# A nanobody against rhamnose mutarotase, swap by swap

Let's begin with a nanobody docked against a patch of helices and loops on a eukaryotic rhamnose mutarotase. All the structures here, and all the verdicts on binding, come from computation rather than experiment.

The target reads: MAPKRVCQIIRIKPDRLDEYVHLHANAWPGVLETLEQAHFKNYTIHHYAENNLLIAHFTYVGDDWEGDCQKIAENEETRRWWALTDGMQESLVEGATGSGGEKGWWVDLPEVFHFEGSR

The starting nanobody reads: QVQLQESGGGLVQPGGSLRLSCAASGDFDSLFFMGWYRQSPGKQRELVATISKKGHIDHVYSVKGRFTISRENAKNAWYLQMNSLKPEDTGVYYCHAIPDTFTESWGQGTQVTVSS

Co-folded model of the target and the binder:
């Protein structure tokens, strides 16, 4: 299977940014293990302060995207993590209720260019 | 490390009120988040309300406007005031705390039953 490159955006509440950064500097081991077991690689989150955007990027190298995402969503430690981070964010998805909701939470962005490079 | 103890659970009629208390012993000043979770039979624990060290409050949508979390630093405690209780609020309520470094602390749980 070819790797799936994912890029997602959401807004951060600016008065919650420090708590968000602190939480990620002390990311919970079970949350990280859940991402590892879901075949997520090179997971980064960048912050663009002018628009209060968080930009997440990672590569998925598994072969069952929907199944792996479902396993993430069923993990109890991940759900406790989401309960905190959801309160710090504002979704750009109309009618969204949180990371575990049916409408989603982060907005997926289409890829418009990729260059793998030879090195 | 902190140890947590809940009190204030019980049986109440629909529309009634209860106030839960969580007393923390140990390093209260290290706590980054303080909160309440609940567990209905056959379900996972779900967040009810949380208050951060800076005072930011979040509630799950189903309790917003009915439940209020507050804290009292002088007593090393935080509270959940539950008003307009409904049968779907029935469950075991746990206080929960996260210090500056990750080590979750949980109370033992207190039963809340809302029934005619």
């Amino acid at each position: 299977m070819a790797p799936k490159r994912v890029c997602q955006i959401i807004r951060i509440k600016p008065d919650r940014l420090d708590e968000y950064v602190h939480l990620h500097a002390n990311a919970w081991p079970g949350v990280l293990e859940t991402l590892e077991q879901a075949h997520f690689k090179n997971y980064t989150i960048h912050h663009y302060a002018e628009n209060n955007l968080l930009i997440a990027h990672f590569t998925y190298v598994g072969d069952d995207w929907e199944g792996d995402c479902q396993k993430i969503a069923e993990n109890e430690e991940t759900r406790r993590w989401w309960a905190l981070t959801d309160g710090m964010q504002e979704s750009l998805v109309e009618g969204a209720t949180g990371s575990g909701g049916e409408k989603g939470w982060w907005v997926d962005l289409p890829e418009v260019f990729h260059f793998e490079g030879s090195r | 490390q902190v140890q947590l103890q809940e009190s204030g659970g019980g049986l109440v009629q629909p529309g009634g009120s209860l106030r839960l208390s969580c007393a923390a012993s140990g390093d209260f000043d290290s706590l980054f988040f303080m909160g309440w979770y609940r567990q209905s039979p056959g379900k996972q624990r779900e967040l009810v309300a949380t208050i951060s060290k800076k005072g930011h409050i979040d509630h799950v949508y189903s309790v917003k406007g009915r439940f209020t979390i507050s804290r009292e630093n002088a007593k090393n405690a935080w509270y959940l005031q539950m008003n307009s209780l409904k049968p779907e609020d029935t469950g075991v309520y746990y206080c929960h705390a996260i210090p500056d470094t990750f080590t979750e602390s949980w109370g033992q749980g207190t039963q809340v039953t809302v029934s005619s």

Numbering runs sequentially along each chain, with no antibody scheme. In CDR1, the binder's F32 rests on the target's E19 and H22, and F33 on L84 and M88. CDR2 faces the target's charged R16, D18 and E19. CDR3 lies along H22, W28 and P29 and reaches R80, which the framework also touches.

Each variant is built on the current lead, our best design so far, and compared with it. Swaps always name binder residues, and the partners they touch belong to the target.

## Around target residues R16 and H22

We start with H56R+D100H. In CDR2, H56 lies against R16 and hydrogen bonds to E19; in CDR3, D100 bonds to H22 through its backbone. The predicted effect on binding is strongly unfavorable. No reliable docking emerges, so we have no new contacts to inspect. Arginine beside R16 could be repelled, but either swap may be responsible.

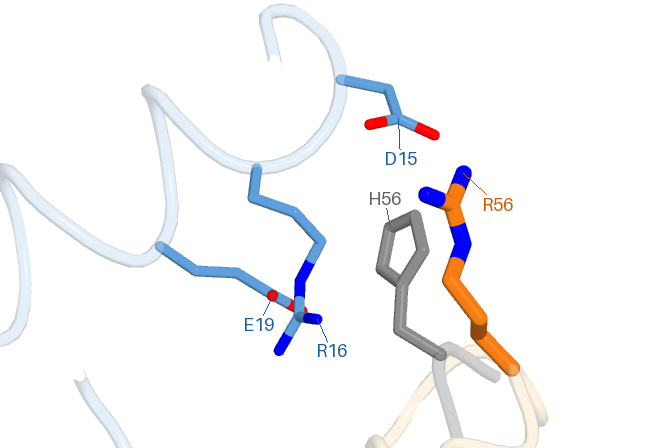
H56R is laid onto the earlier pose near D15, R16 and E19, with the old side chain gray, the new one orange and target residues blue. The close-ups each come from a single predicted structure, whose polar contacts are dashed; the text goes by what most predictions agree on, which may be fewer bonds.

Now take D58Y, at a CDR2 aspartate that forms a salt bridge with R16. By the model's reckoning, this variant is a much weaker binder than the current lead. Its placement is uncertain, but the swap stands alone, and tyrosine probably costs us the charge pairing while adding bulk.

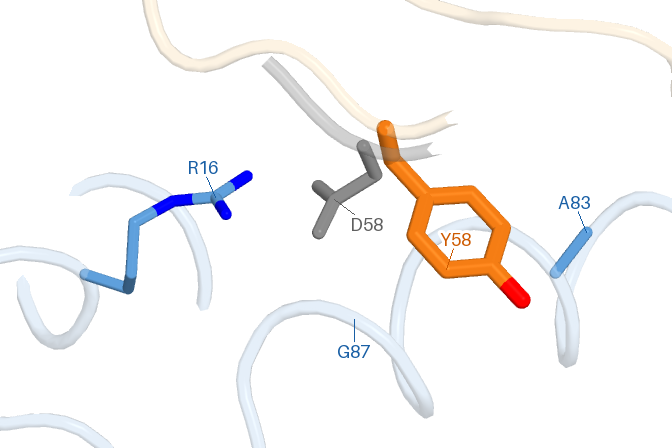
D58Y is shown with the target's R16, A83 and G87.

F32D+D100L changes the ring resting on E19 and H22, along with the aspartate whose backbone bonds to H22. So, against the current lead, this variant is predicted to bind more weakly. D32 hydrogen bonds to H22, and L100 leans on that same residue. Losing the ring and putting an acid near E19 could explain the drop, though the swaps aren't separated.

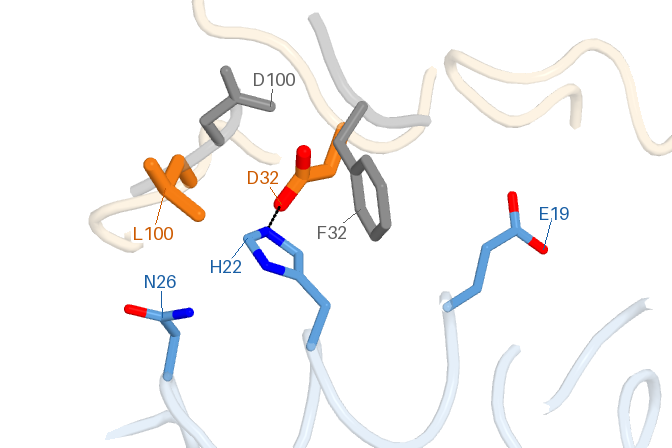
F32D and D100L are shown with the target's E19, H22 and N26.

## CDR3 and the loop around W28

H96Y+T101D alters two CDR3 residues that have no lasting contact with the target. Its status: predicted affinity improves, and it becomes the current lead. Y96 only grazes W28 and R80, and D101 finds no stable partner. The contacts don't explain the gain; perhaps the pair helps shape the loop.

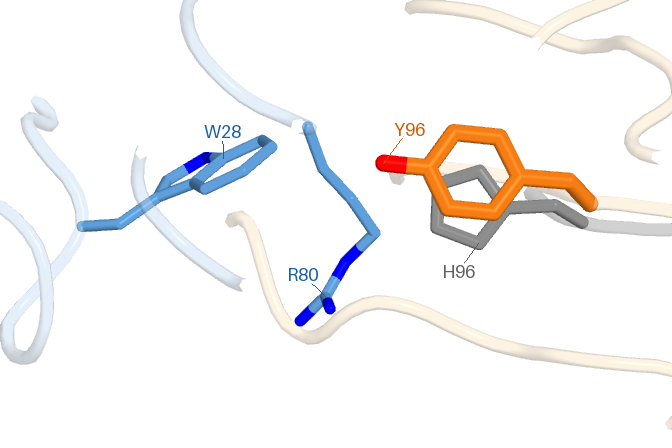
H96Y is shown with the target's W28 and R80.

Further along is F102N, where the phenylalanine now sits against H22, L23, N26 and W28. The computed effect on binding is strongly favorable, and we carry N102 forward too. The asparagine hydrogen bonds to the backbones of H22, L23 and N26 and to the H22 side chain, while its own backbone bonds to W28. It still nestles against L23 and N26, and D100 regains its backbone bond to H22. The likely lesson is that exposed target backbone suits a small amide, which can both donate and accept hydrogen bonds, better than a ring.

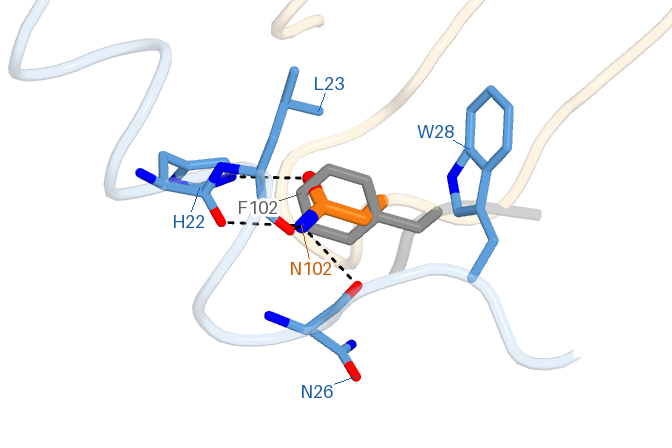
F102N is shown with the target's H22, L23, N26 and W28.

## The helices carrying E19 and L84

F33K+D58H replaces the ring on L84 and M88 and the acid paired with R16. The model rates this variant a far weaker binder than the current lead, and cannot place it with confidence. Either swap could hurt: lysine brings charge to a greasy patch, and histidine gives up the negative charge facing R16.

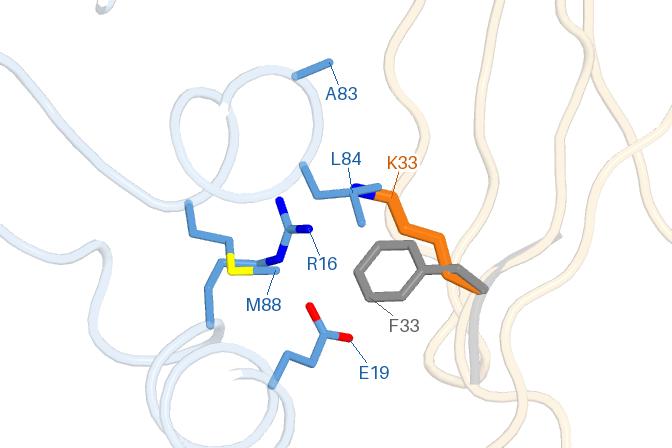
F33K is laid onto the earlier pose near the target's R16, E19, A83, L84 and M88.

In S52D+Y96H, we change a CDR2 serine that hydrogen bonds to E19 and revert the tyrosine that brushes W28 and L84. Set against the current lead, the variant is expected to bind much more weakly. D52 gains a salt bridge to R16 but presses its negative charge against E19. H96 has no lasting contact, and framework Q44 picks up a bond to the E74 backbone. Repulsion from E19 plausibly outweighs the new bridge, though the reversion may contribute.

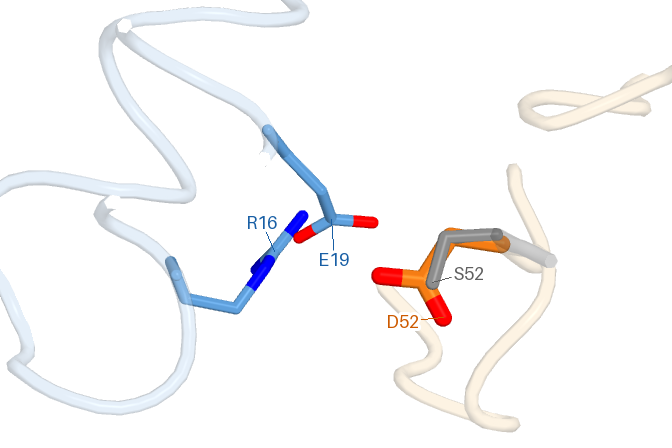
S52D is shown with the target's R16 and E19.

## Between W28 and R80

Consider F32S+E104I. F32 now covers E19, H22 and L23. In CDR3, E104 lies on W28 and R80 and forms a salt bridge with R80, though it is also near the like-charged E77. Predicted affinity falls sharply from the current lead, and no trustworthy docking remains. A ring and a charge disappear together, so we can't divide the blame.

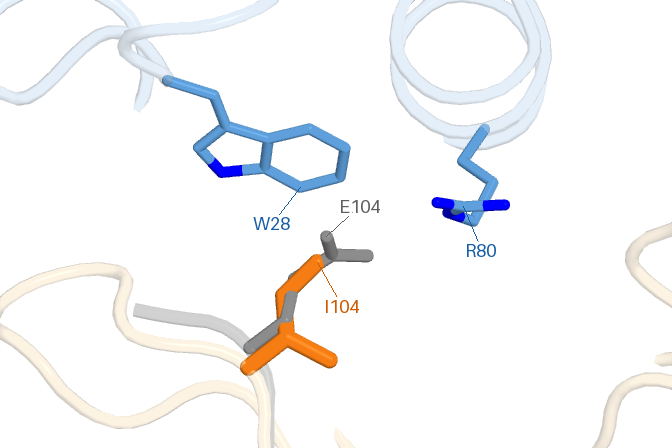
E104I is shown with the target's W28 and R80.

E104V changes that same R80-bridging glutamate by itself. The modelled effect on binding is strongly unfavorable. Valine still touches W28 but no longer R80, and N102 loses its bond to the H22 side chain. The salt bridge seems to be worth more than any relief from E77.

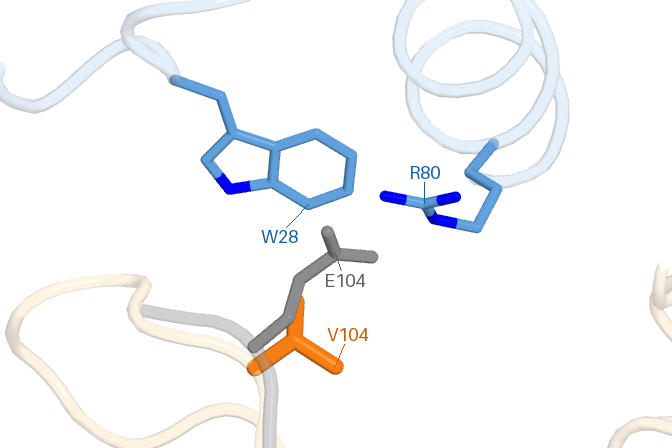
E104V is shown with the target's W28 and R80.

## The acidic edge at D15, D18 and E19

K54S+Y96H takes a CDR2 lysine that now only skims D15, D18 and E19, and again reverts the tyrosine lightly touching W28 and L84. By the model's reckoning, it is a weaker binder than the current lead. S54 hydrogen bonds to E19, H96 has no steady partner, and F33 gains E19 and L23 as F32 leaves L23. Even a loosely held lysine may help beside these acids, but the loss could equally come from position 96.

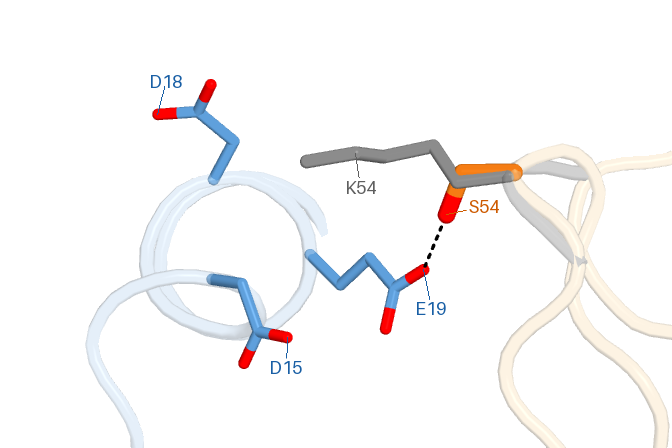
K54S is shown with the target's D15, D18 and E19.

K54W+D101H changes the same lysine and an aspartate that just reaches N26. Compared with the current lead, the prediction is weaker binding. W54 lies on D18 and E19, while H101 grazes H22 and N26. Nearby contacts reshuffle: H56 loses its bond to D15, and N102 its bond to the H22 backbone. The added packing apparently can't make up for such losses and the missing charges.

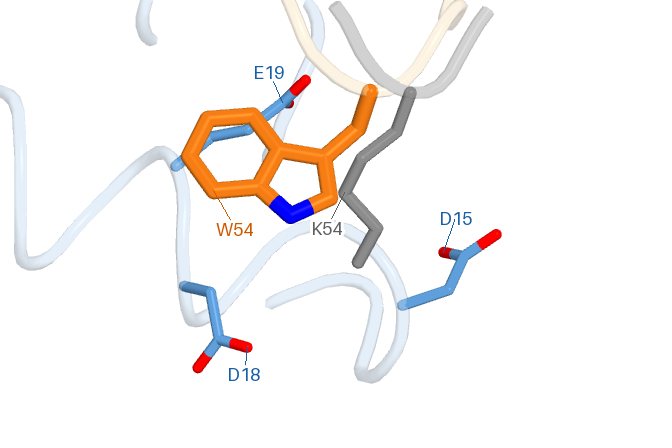
K54W is shown with the target's D15, D18 and E19.

## The hydrophobic surface at W28, L84 and M88

I98F+D101I swaps the CDR3 isoleucine resting on W28 and L84, plus the aspartate at the edge of N26. Its status: computed affinity is greatly diminished, with no dependable placement. Phenylalanine may be too bulky here, or isoleucine may unsettle the loop next to N102.

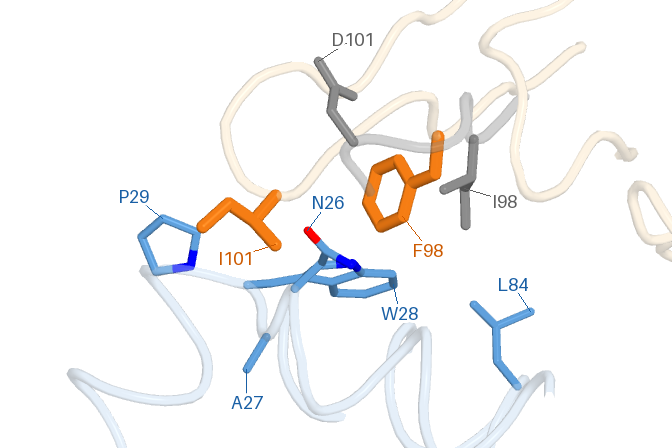
I98F and D101I are shown with the target's N26, A27, W28, P29 and L84.

F33D tests the ring on L84 and M88 alone. The predicted effect on binding is strongly unfavorable. Aspartate hardly reaches L84 and leaves M88, while F32 loses L23 and H56 its bond to E19. This patch probably needs a large nonpolar side chain, which also fits the variant with lysine here.

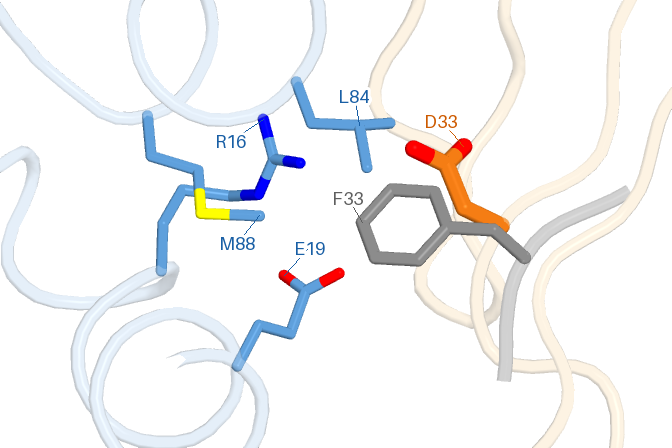
F33D is shown with the target's R16, E19, L84 and M88.

## CDR1 and CDR2 along the E19 helix

Next is S52T+H56R. S52 hydrogen bonds to E19, and H56 now bonds to D15, R16 and E19. The model judges this variant a weaker binder than the current lead. T52 keeps the E19 bond and adds packing. R56 forms a salt bridge with D15, but loses the histidine's bonds to R16 and E19 and sits close to R16's positive charge. Both variants with R56 fare worse, which suggests a poor fit, although neither isolates it.

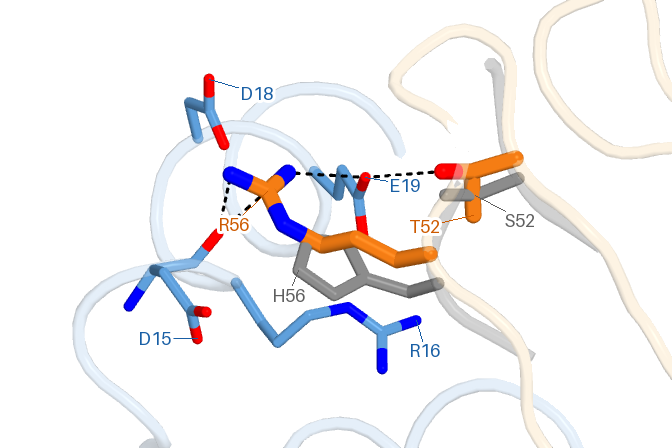
S52T and H56R are shown with the target's D15, R16, D18 and E19.

F32H+D100P changes the ring spanning E19, H22 and L23 and the residue whose backbone holds H22. So, versus the current lead, we get weaker predicted binding. P100 preserves that backbone bond, but H32 touches only H22, and H56 loses its bond to E19. Reduced coverage at position 32 is a reasonable suspect, though proline could also strain the loop.

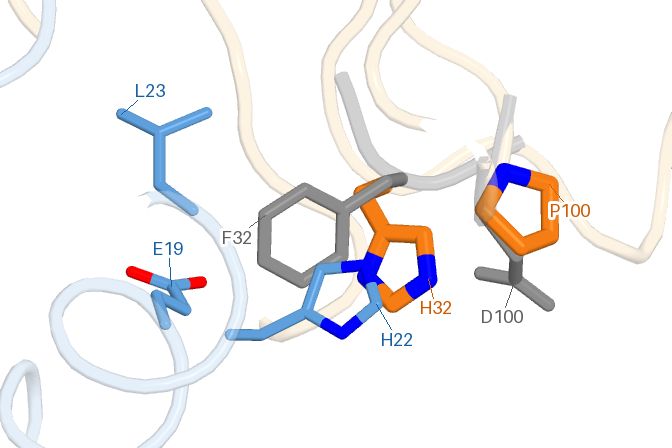
F32H and D100P are shown with the target's E19, H22 and L23.

## CDR3 from R80 to H22

E104W returns to the glutamate that lies on W28 and pairs with R80. Predicted affinity drops far below that of the current lead. Tryptophan keeps contact with both residues, and the binder's T50 gains L84, but the salt bridge goes, as do N102's bonds to H22. Small or large, the neutral replacements all fare badly, so the charge appears to matter.

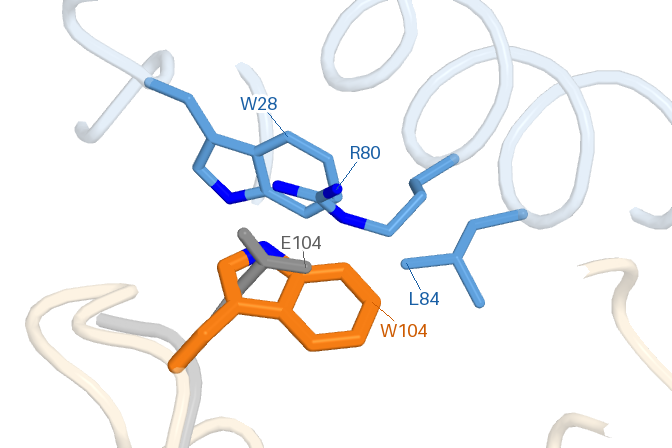
E104W is shown with the target's W28, R80 and L84.

P99D+D100L changes a proline with no lasting target contact and the aspartate whose backbone bonds to H22. The computed effect on binding is favorable, and this becomes the current lead. D99 has no stable partner, L100 keeps the backbone bond, and N102 actually loses its bond to the H22 side chain and its packing on N26. These contacts don't account for the gain, which may reflect loop shape. Notice that D100L also appeared in a weaker variant, with F32D, so we can't credit either swap alone.

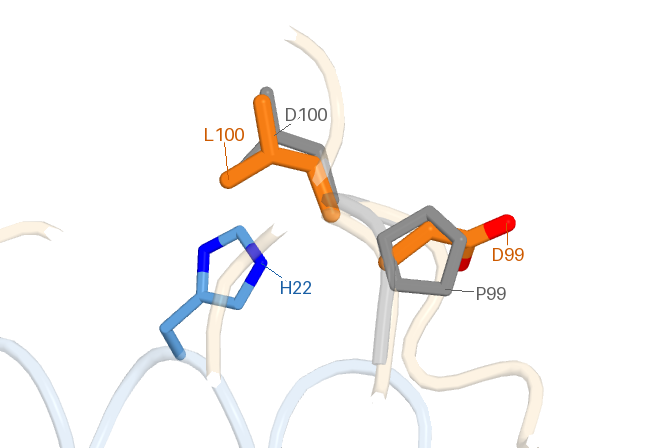
P99D and D100L are shown with the target's H22.

L100F replaces that new leucine, whose backbone bonds to H22. By the model's reckoning, the variant is about as good a binder as the current lead, and we keep leucine. Phenylalanine retains the bond and adds packing on H22, to no clear benefit. The useful contact here seems to be the main chain.

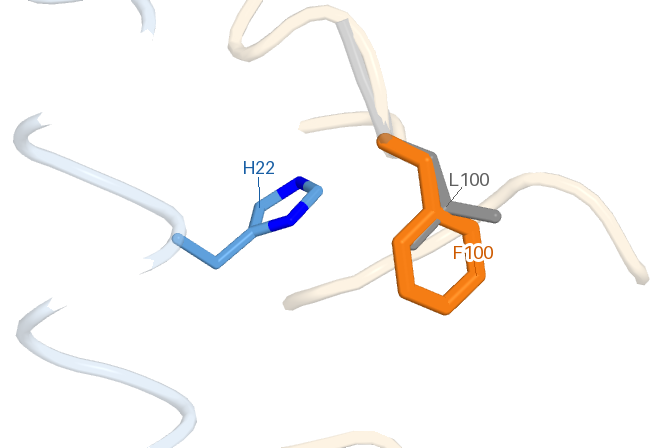
L100F is shown with the target's H22.

## What the target wants

The best design overall carries H96Y+P99D+D100L+T101D+F102N, all in CDR3. It docks with confidence and is predicted to bind far better than the start.

Its sequence is: QVQLQESGGGLVQPGGSLRLSCAASGDFDSLFFMGWYRQSPGKQRELVATISKKGHIDHVYSVKGRFTISRENAKNAWYLQMNSLKPEDTGVYYCYAIDLDNTESWGQGTQVTVSS

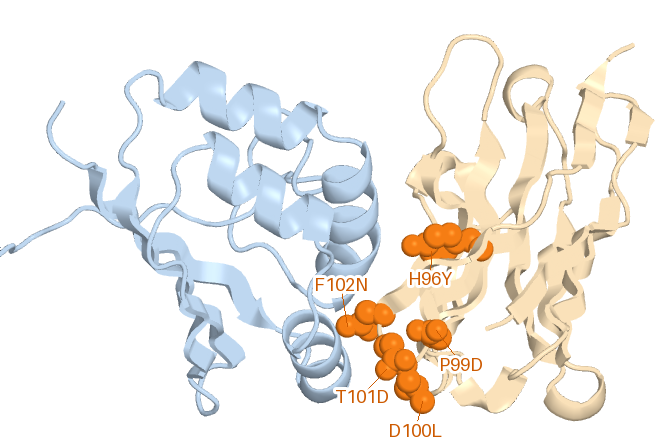
The final complex is shown with the target pale blue, the binder pale orange and the side chains that differ from the start as orange spheres.

The predictions favor a small amide at binder position 102, bonding to the target backbone at H22, L23 and N26. They favor acids at 58 and 104, paired with R16 and R80, and a large nonpolar ring at 33, over L84 and M88. Single swaps support each of these.

With less certainty, since the swaps came in pairs, they favor keeping F32 on E19, H22 and L23, and I98 on W28 and L84. The same goes for a small hydroxyl at 52 for E19, lysine at 54 for D18, and histidine at 56 beside D15 and R16. Y96 with D101, and D99 with L100, help as pairs for unclear reasons. Position 100 accepts leucine or phenylalanine with its backbone bond to H22 intact.

What the predictions discourage is putting charge on the hydrophobic patch, placing like charges beside E19 or R16, and trading the salt bridges to R16 and R80 for neutral side chains, however well those seem to pack.